# Substitutions in a nanobody against a Desulfobacterales monooxygenase

The binder covered a largely helical surface on the antibiotic biosynthesis monooxygenase from Desulfobacterales, where a small hydrophobic patch lay among threonines and charged side chains. The binder was a nanobody (VHH) of 121 residues, numbered here sequentially rather than by an antibody scheme. Every structure and outcome below was computed, and none was measured.

Target sequence: MIIVIFRMEVLVVKRKEFLQTAPVILSTASREPGCLTHNFGQDLEGENRFIVVQTWENQSGLDAYWCSDRFGTFMGTFHLLKNKPTIEIHAVSFTSGMEAIKAARSRVESMDTKSQQKPSQRSAK

Starting design and first lead: QVQLQESGGGVVGPGGSLRLACAFSGRTSSIKLVAWFRQTPGEERDFVAAIFGSDGITSYGDFVEGRFTITRDNAKNTVNLQMNFLKPEDTADYYCAAYASSSDGWPYFYWGQGTQVTVSS

In silico complex, binder last:
Amino acid sequence: MIIVIFRMEVLVVKRKEFLQTAPVILSTASREPGCLTHNFGQDLEGENRFIVVQTWENQSGLDAYWCSDRFGTFMGTFHLLKNKPTIEIHAVSFTSGMEAIKAARSRVESMDTKSQQKPSQRSAK
Amino acid sequence: QVQLQESGGGVVGPGGSLRLACAFSGRTSSIKLVAWFRQTPGEERDFVAAIFGSDGITSYGDFVEGRFTITRDNAKNTVNLQMNFLKPEDTADYYCAAYASSSDGWPYFYWGQGTQVTVSS
């Protein structure tokens, strides 16, 4: 599984145009072969910063999308940005959900119990 | 460089149908995507539907719920929005927009003037 993150900062005077264009152009992304999820969001701490997060089954589908006219059309919006977008590509071998948080909280609880028992020294050795 | 003209708006009862048309002229070969938006007074434009120029792939806003169909006629340089099962909340000005290159070489949305759709009870 592959996670792709685009981070974009839009020119102040181009914000309205960007919001009318980029989300529409990307609206088909979730239906691209091999695209598992697609989310387009605004950074609440920066009104001109936007984030696109996608998950892809494999590199093959992602490469096909990047070479498509639909993605090329999206790249046409980059002239509205302050700088070129940043892209992060992460290959993922493991994924988890809320159970990871529950497991972590259980480990801390167990460590607190062991810490309270305090094997204060390795004197047994 | 791309000019757009909407037509087909009007008044219809709930559950009725309307067909909007967008005719475009000028540098139509530069069009990458055509979209419909709608707007009610005091609100921002809502995305309704889009169709890509090269492959005809379509996308719809969530509120459409299968009721609208966007189609393209390349021979006539038109894009149509068939609207079925219309509801009072569909009442809005409907705008056609084309994503196309301008004279500076960069793509922009070019907007029509809009056509009013009124769904009266």
């Amino acid at each position: 599984m592959i996670i792709v993150i685009f981070r974009m900062e839009v020119l102040v005077v181009k914000r309205k145009e960007f919001l009318q264009t980029a989300p529409v152009i990307l609206s088909t992304a979730s239906r691209e072969p091999g695209c598992l999820t697609h989310n387009f969001g605004q950074d609440l701490e920066g009104e001109n910063r936007f984030i696109v997060v996608q998950t892809w089954e494999n590199q093959s589908g992602l490469d096909a999308y990047w070479c498509s006219d639909r993605f090329g059309t999206f790249m046409g919006t980059f002239h509205l940005l302050k700088n070129k977008p940043t892209i992060e590509i992460h290959a993922v071998s493991f994924t988890s959900g809320m159970e990871a948080i529950k497991a972590a909280r259980s480990r801390v609880e167990s460590m607190d119990t062991k810490s309270q028992q305090k094997p204060s020294q390795r004197s047994a050795k | 460089q791309v000019q757009l003209q909407e037509s087909g708006g009007g008044v219809v009862g709930p559950g009725g149908s309307l067909r909007l048309a967008c005719a475009f002229s000028g540098r139509t070969s530069s069009i990458k995507l055509v979209a419909w938006f709608r707007q009610t007074p005091g609100e921002e434009r809502d995305f309704v539907a889009a169709i890509f120029g090269s492959d005809g792939i379509t996308s719809y806003g969530d509120f459409v719920e299968g009721r609208f169909t966007i189609t393209r006629d390349n021979a006539k340089n038109t894009v149509n929005l068939q609207m079925n099962f219309l509801k009072p909340e569909d009442t809005a000005d409907y705008y056609c927009a084309a994503y196309a290159s301008s004279s500076d070489g960069w793509p922009y949305f070019y907007w029509g003037q809009g056509t009013q759709v009124t769904v009266s009870s």

Candidate 1. Tyr99Arg replaced a tyrosine in the binder's CDR3 loop that lay against target Thr21, Ile25 and Thr73 and hydrogen-bonded to the backbone of target Thr77. Against the current lead, it likely lost heavily on binding. No reliable pose emerged; a charge was probably hard to bury among these uncharged residues.

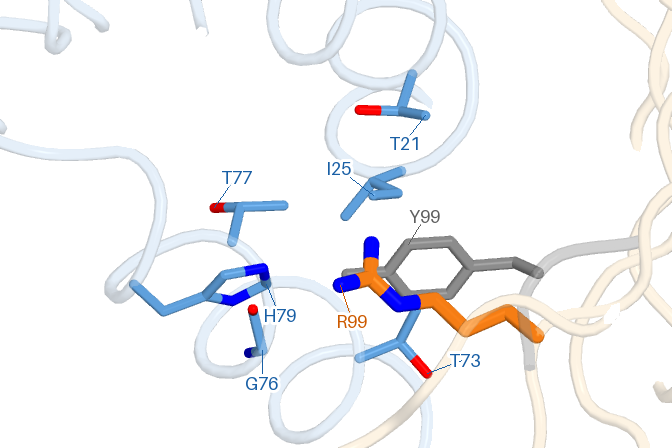
Tyr99Arg near target Thr21, Ile25, Thr73 and Thr77, with the old side chain gray, the new one orange and target residues blue. Each close-up shows one of several predicted models, with close polar atoms joined by dashes; the text follows the consensus of the predictions, so the two can differ.

Candidate 2. Tyr99Val put a small, branched hydrophobic residue in place of the same ring. Per the model, it probably impaired recognition severely. The complex could not be placed with confidence, and valine may have been too short to reach the tyrosine's partners.

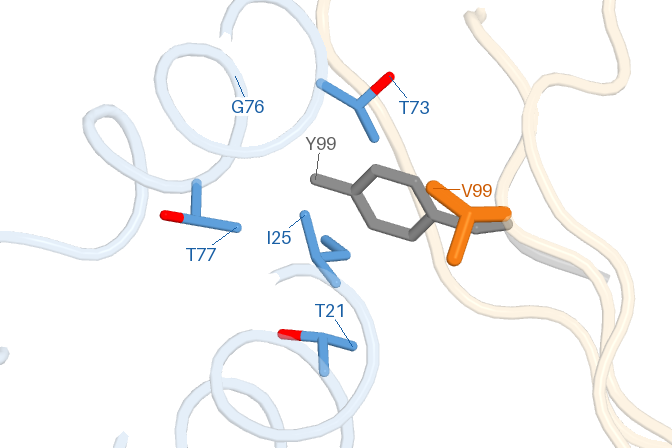
Tyr99Val near target Thr21, Ile25, Thr73 and Thr77.

Candidate 3. Leu33Arg changed a CDR1 residue touching target Ile25, while Asp55Gly removed the CDR2 carboxylate paired with target Arg70. Predicted binding worsened sharply. The pose was uncertain, and either a charge beside the hydrophobic patch or the missing salt bridge could have been responsible.

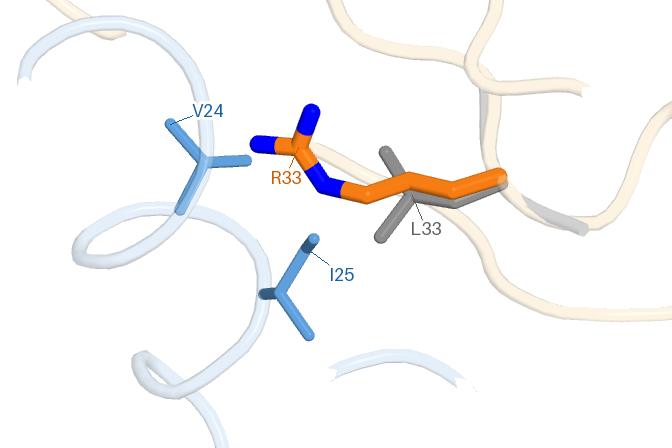
Leu33Arg, overlaid on the earlier pose, near target Val24 and Ile25.

Candidate 4. Asp55Glu lengthened the partner of target Arg70, Pro107Phe replaced a CDR3 proline against target Gly76 and His79, and Phe109Tyr added a hydroxyl to a ring on target Gln20 and Thr21. This binder was predicted to engage far less tightly than the current lead. Without a dependable pose, contacts could not explain the result.

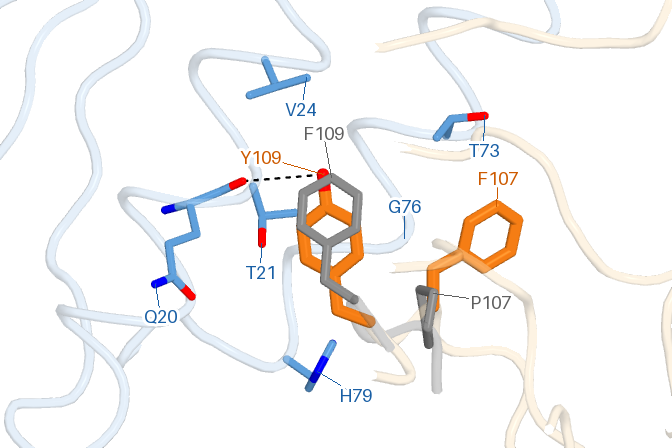
Pro107Phe and Phe109Tyr near target Gln20, Thr21, Gly76 and His79.

Candidate 5. Tyr99Thr exchanged the ring spanning target Thr21, Ile25 and Thr73 for a small polar side chain. It likely lost to the current lead on binding by a wide margin. No trustworthy pose resulted; like valine, threonine probably filled too little space.

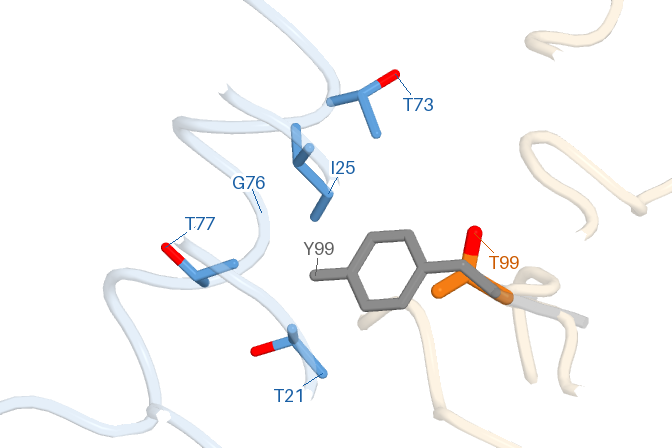
Tyr99Thr, overlaid on the earlier pose, near target Thr21, Ile25 and Thr73.

Candidate 6. Tyr108Lys replaced a CDR3 ring resting on target His79. Per the model, it probably enhanced recognition, and it became the current lead. The lysine only grazed target Glu17, while binder Phe52 left target Thr73 and binder Tyr99 lost its hydrogen bond. Attraction to the glutamate may have helped, but the contacts did not readily explain the gain.

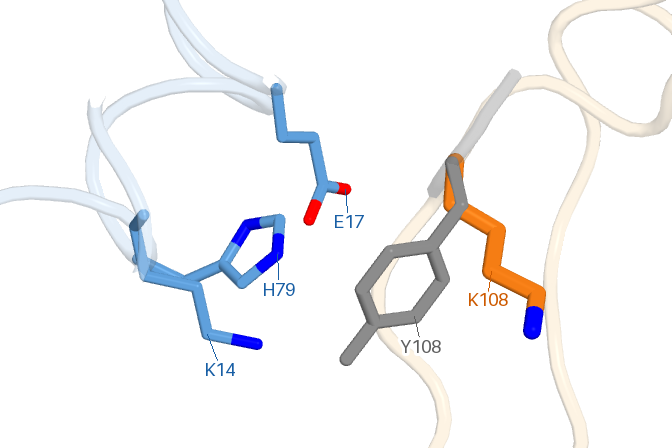
Tyr108Lys near target Lys14, Glu17 and His79.

Candidate 7. Phe52Trp enlarged a CDR2 ring lying against target Ile25, Thr28 and Arg70. Predicted binding improved, and the substitution was carried forward. Tryptophan touched target Ile25, Arg70 and Thr73, and binder Lys32 gained a salt bridge to target Asp69. The broader ring and new charge pair apparently outweighed contacts lost by binder Leu33 and Ile57.

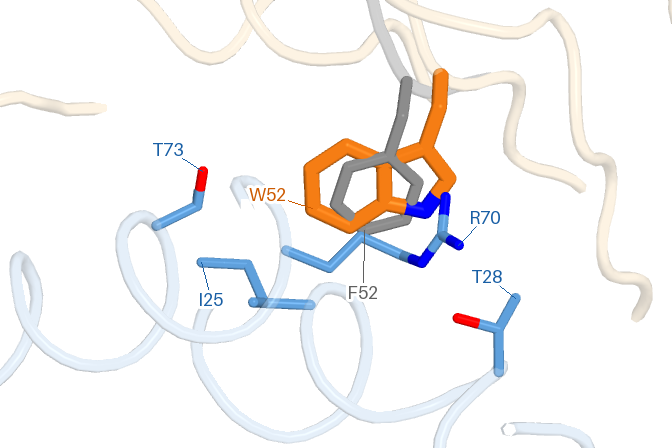
Phe52Trp near target Ile25, Thr28, Arg70 and Thr73.

Candidate 8. Tyr99Met replaced the ring on target Thr21, Ile25 and Thr73, and Trp106Tyr changed a CDR3 residue on target His79. The modelled binder engaged more tightly than the current lead and succeeded it. Methionine kept target Thr21 and Ile25, while the new tyrosine hydrogen-bonded to target Lys14 and met target Glu17 and Leu80. Flexible hydrophobic packing or the added polar contact could have helped, but neither substitution was tried alone.

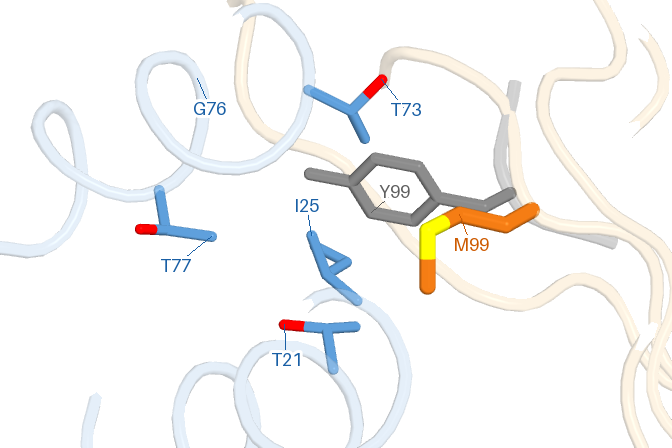
Tyr99Met near target Thr21, Ile25 and Thr73.

Candidate 9. In CDR2, Ala50Ile enlarged a residue just within reach of target Val24, and Ile57Arg changed one against target Thr28 and Arg70. Against the current lead, the pair likely lost badly on binding. No reliable pose was found; crowding, or repulsion from target Arg31 and Arg70, was a plausible cause.

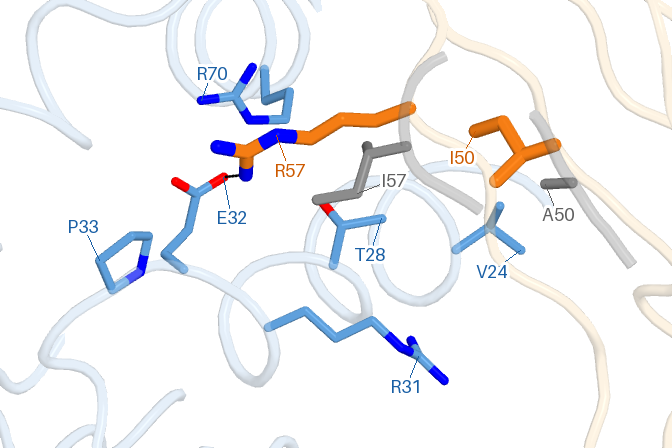
Ile57Arg and Ala50Ile near target Val24, Thr28, Arg31 and Arg70.

Candidate 10. Ile57Leu moved the branch of the side chain on target Thr28 and Arg70. Per the model, it probably left recognition intact, and the current lead stayed. Leucine kept both partners and added target Arg31. Binder Trp52 gained a hydrogen bond to target Thr28 while binder Ser54 left target Asp69, so the changes may have cancelled.

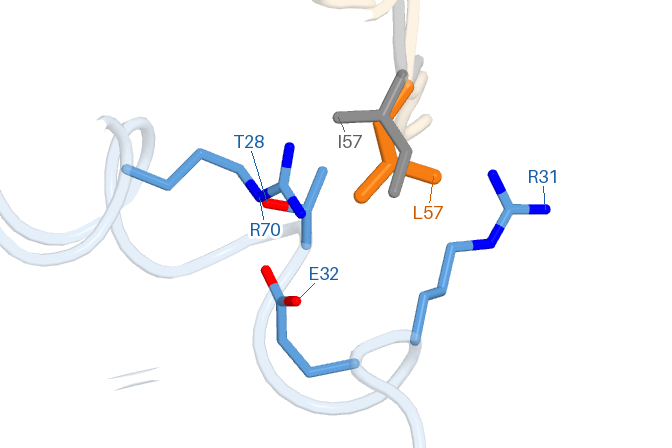
Ile57Leu near target Thr28, Arg31 and Arg70.

Candidate 11. Met99Ile put a stiffer, branched residue where methionine touched target Thr21 and Ile25. The computed consequence was much worse binding. Isoleucine met target Val24 and Ile25 but left Thr21, and binder Phe47 came off target Val24. Branching near the backbone may have fitted poorly among these particular neighbours, despite contacts gained elsewhere.

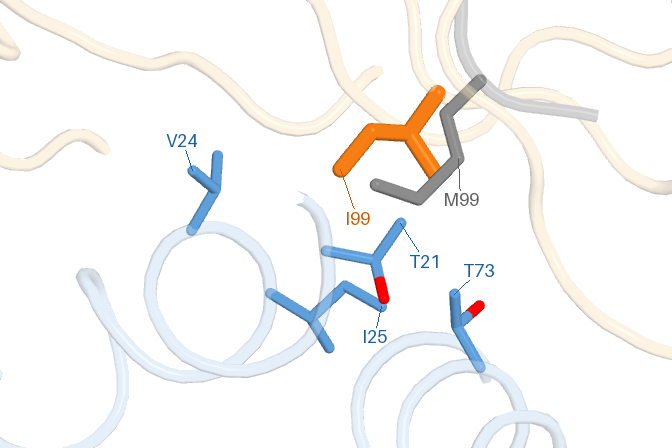
Met99Ile near target Thr21, Val24 and Ile25.

Candidate 12. Asp104Gly removed the side chain of a CDR3 residue that only brushed target His79. This binder was expected to engage about as tightly as the current lead, which was retained. Glycine made the same marginal contact, suggesting that the carboxylate contributed little.

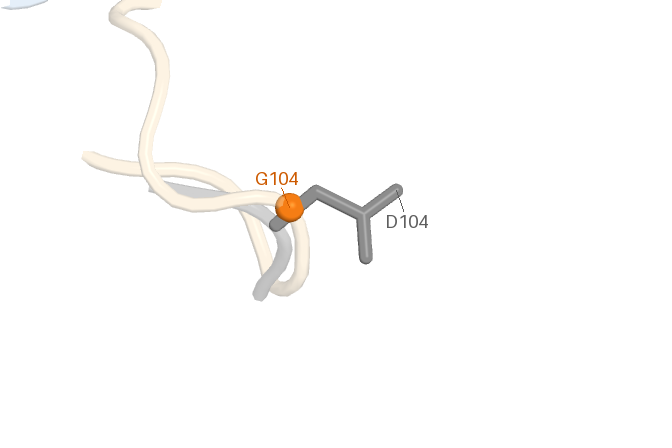
Asp104Gly, with no target residue close enough to be drawn.

Candidate 13. Trp52Phe shrank the ring on target Ile25, Arg70 and Thr73, while Phe109Trp enlarged the one on target Gln20, Thr21 and Val24. The pair likely fell far behind the current lead on binding. Phenylalanine traded target Thr73 for Thr28, and tryptophan hydrogen-bonded to target Thr21 but left Gln20. Binder Tyr106 lost target Glu17 and Leu80, so a shifted CDR3 may have compounded the cost of undoing candidate 7.

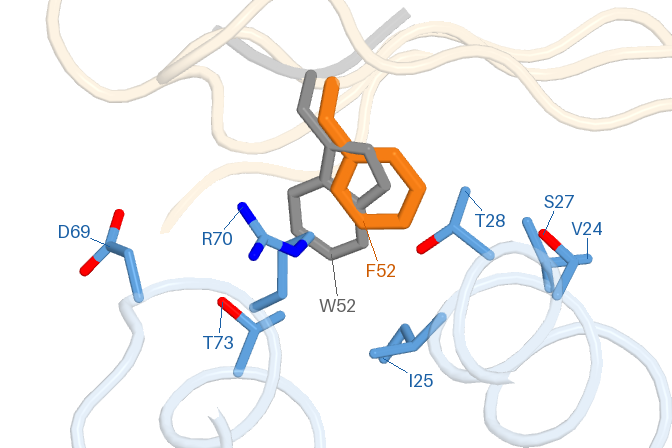
Trp52Phe near target Ile25, Thr28, Arg70 and Thr73.

Candidate 14. Ser59Gln lengthened a CDR2 residue hydrogen-bonded to target Ser27, and Gly105Tyr added a ring where CDR3 skimmed target Gly76 and His79. Per the model, they probably impaired recognition greatly. The pose was unresolved; either site may have lacked room.

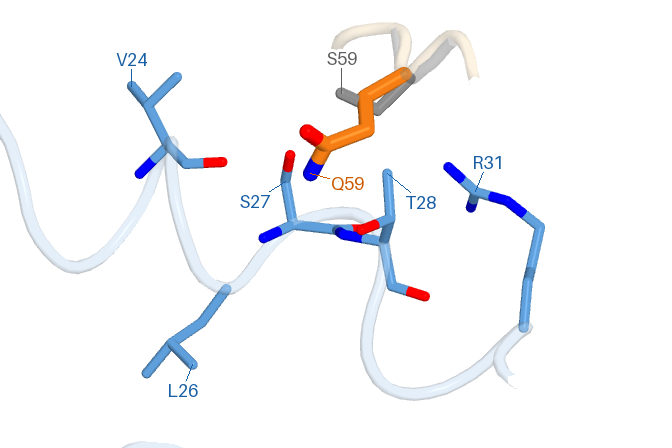
Ser59Gln, overlaid on the earlier pose, near target Ser27, Thr28 and Arg31.

Candidate 15. Trp52Phe, Tyr106Trp and Lys108Tyr restored three starting residues. The outgoing tryptophan touched target Ile25, Arg70 and Thr73, the tyrosine met target Lys14, Glu17 and Leu80, and the lysine grazed target Glu17 and Thr21. Predicted binding worsened greatly, with no credible pose. This suggested that binder Met99 could not sustain the interface without the other adopted substitutions.

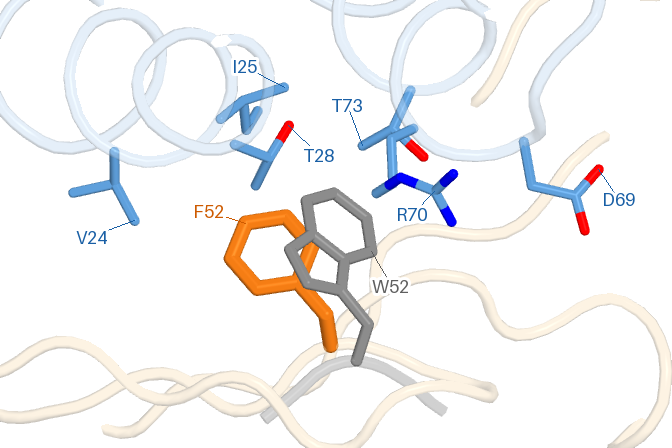
Trp52Phe near target Ile25, Thr28, Arg70 and Thr73.

Candidate 16. Asp55Lys reversed the charge of the residue salt-bridged to target Arg70. This binder was predicted to engage far less tightly than the current lead. Its placement was uncertain, but turning an attraction into a repulsion was the likely cause.

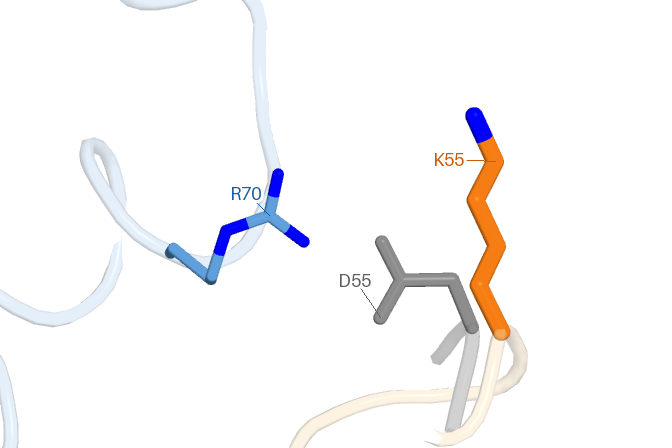
Asp55Lys, overlaid on the earlier pose, near target Arg70.

Candidate 17. Leu33Val shortened a residue on target Val24, Ile57Leu reshaped one on target Thr28 and Arg70, and Met99Ile changed one on target Thr21 and Ile25. Against the current lead, the trio likely won on binding, and it was carried forward. Valine kept target Val24, leucine added target Arg31, and isoleucine reached target Thr21, Val24 and Ile25 together. Binder Trp52 also hydrogen-bonded to target Thr28. Alone, Ile57Leu had tied and Met99Ile had lost heavily, so the substitutions appeared interdependent, perhaps because the smaller valine made room for isoleucine.

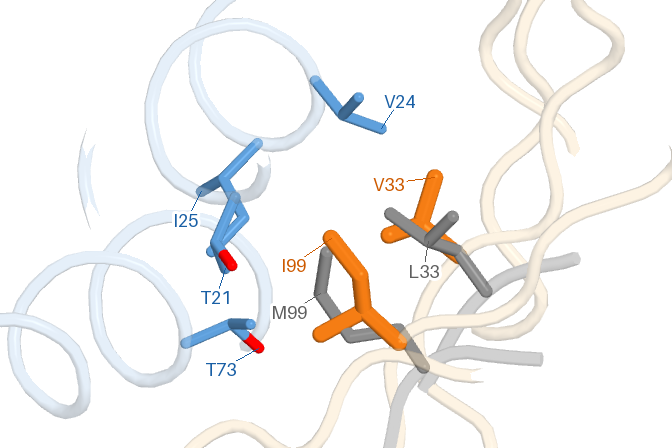
Met99Ile and Leu33Val near target Thr21, Val24 and Ile25.

Candidate 18. Ser54Asp changed a CDR2 residue against target Asp69, and Asp55Pro replaced the partner of target Arg70. Per the model, they probably impaired recognition, and the current lead stayed. Proline touched the arginine without a salt bridge, and the new aspartate scarcely reached it. Binder Asp104 and Tyr106 also lost hydrogen bonds. An acid one position along apparently could not replace the original pairing.

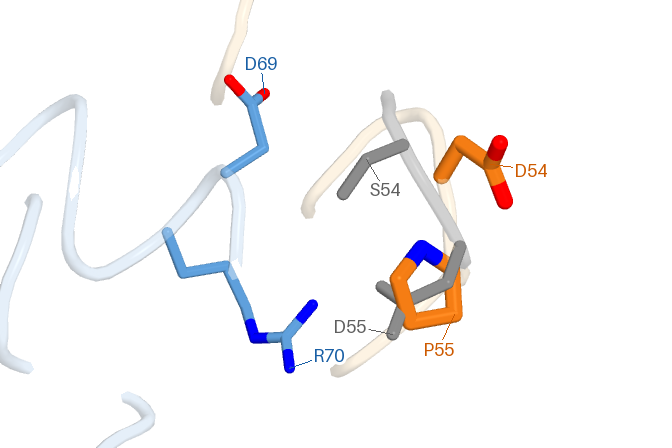
Ser54Asp and Asp55Pro near target Asp69 and Arg70.

The best design was candidate 17, predicted to bind far better than the start. It carried Leu33Val, Phe52Trp, Ile57Leu, Tyr99Ile, Trp106Tyr and Tyr108Lys.

Final design: QVQLQESGGGVVGPGGSLRLACAFSGRTSSIKVVAWFRQTPGEERDFVAAIWGSDGLTSYGDFVEGRFTITRDNAKNTVNLQMNFLKPEDTADYYCAAIASSSDGYPKFYWGQGTQVTVSS

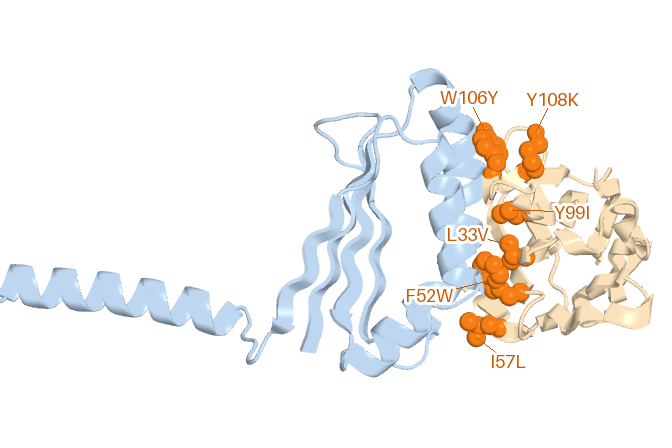
The final complex, with the target pale blue, the binder pale orange and side chains that differ from the start as orange spheres.

The predictions favored closely fitted hydrophobic cover over target Thr21, Val24 and Ile25, supplied by binder Val33 and Ile99 with Phe37, Pro107 and Phe109 around them. In CDR2 they favored a large aromatic at 52, an aliphatic residue at 57 and aspartate at 55 facing target Arg70. At the polar rim, the preferred design paired binder Lys32 with target Asp69, binder Ser59 with target Ser27, and binder Tyr106 with target Lys14 and Glu17. Lysine was preferred to tyrosine at binder position 108.

The predictions disfavored arginine or short side chains at binder position 99 and a positive charge at 55. Arginine at 33 or 57 and added bulk at 50, 59, 105, 107 or 109 also fared poorly, though only combinations were tried. Isoleucine at 99 was favored only alongside binder Val33 and Leu57, so these hydrophobic positions were best judged together.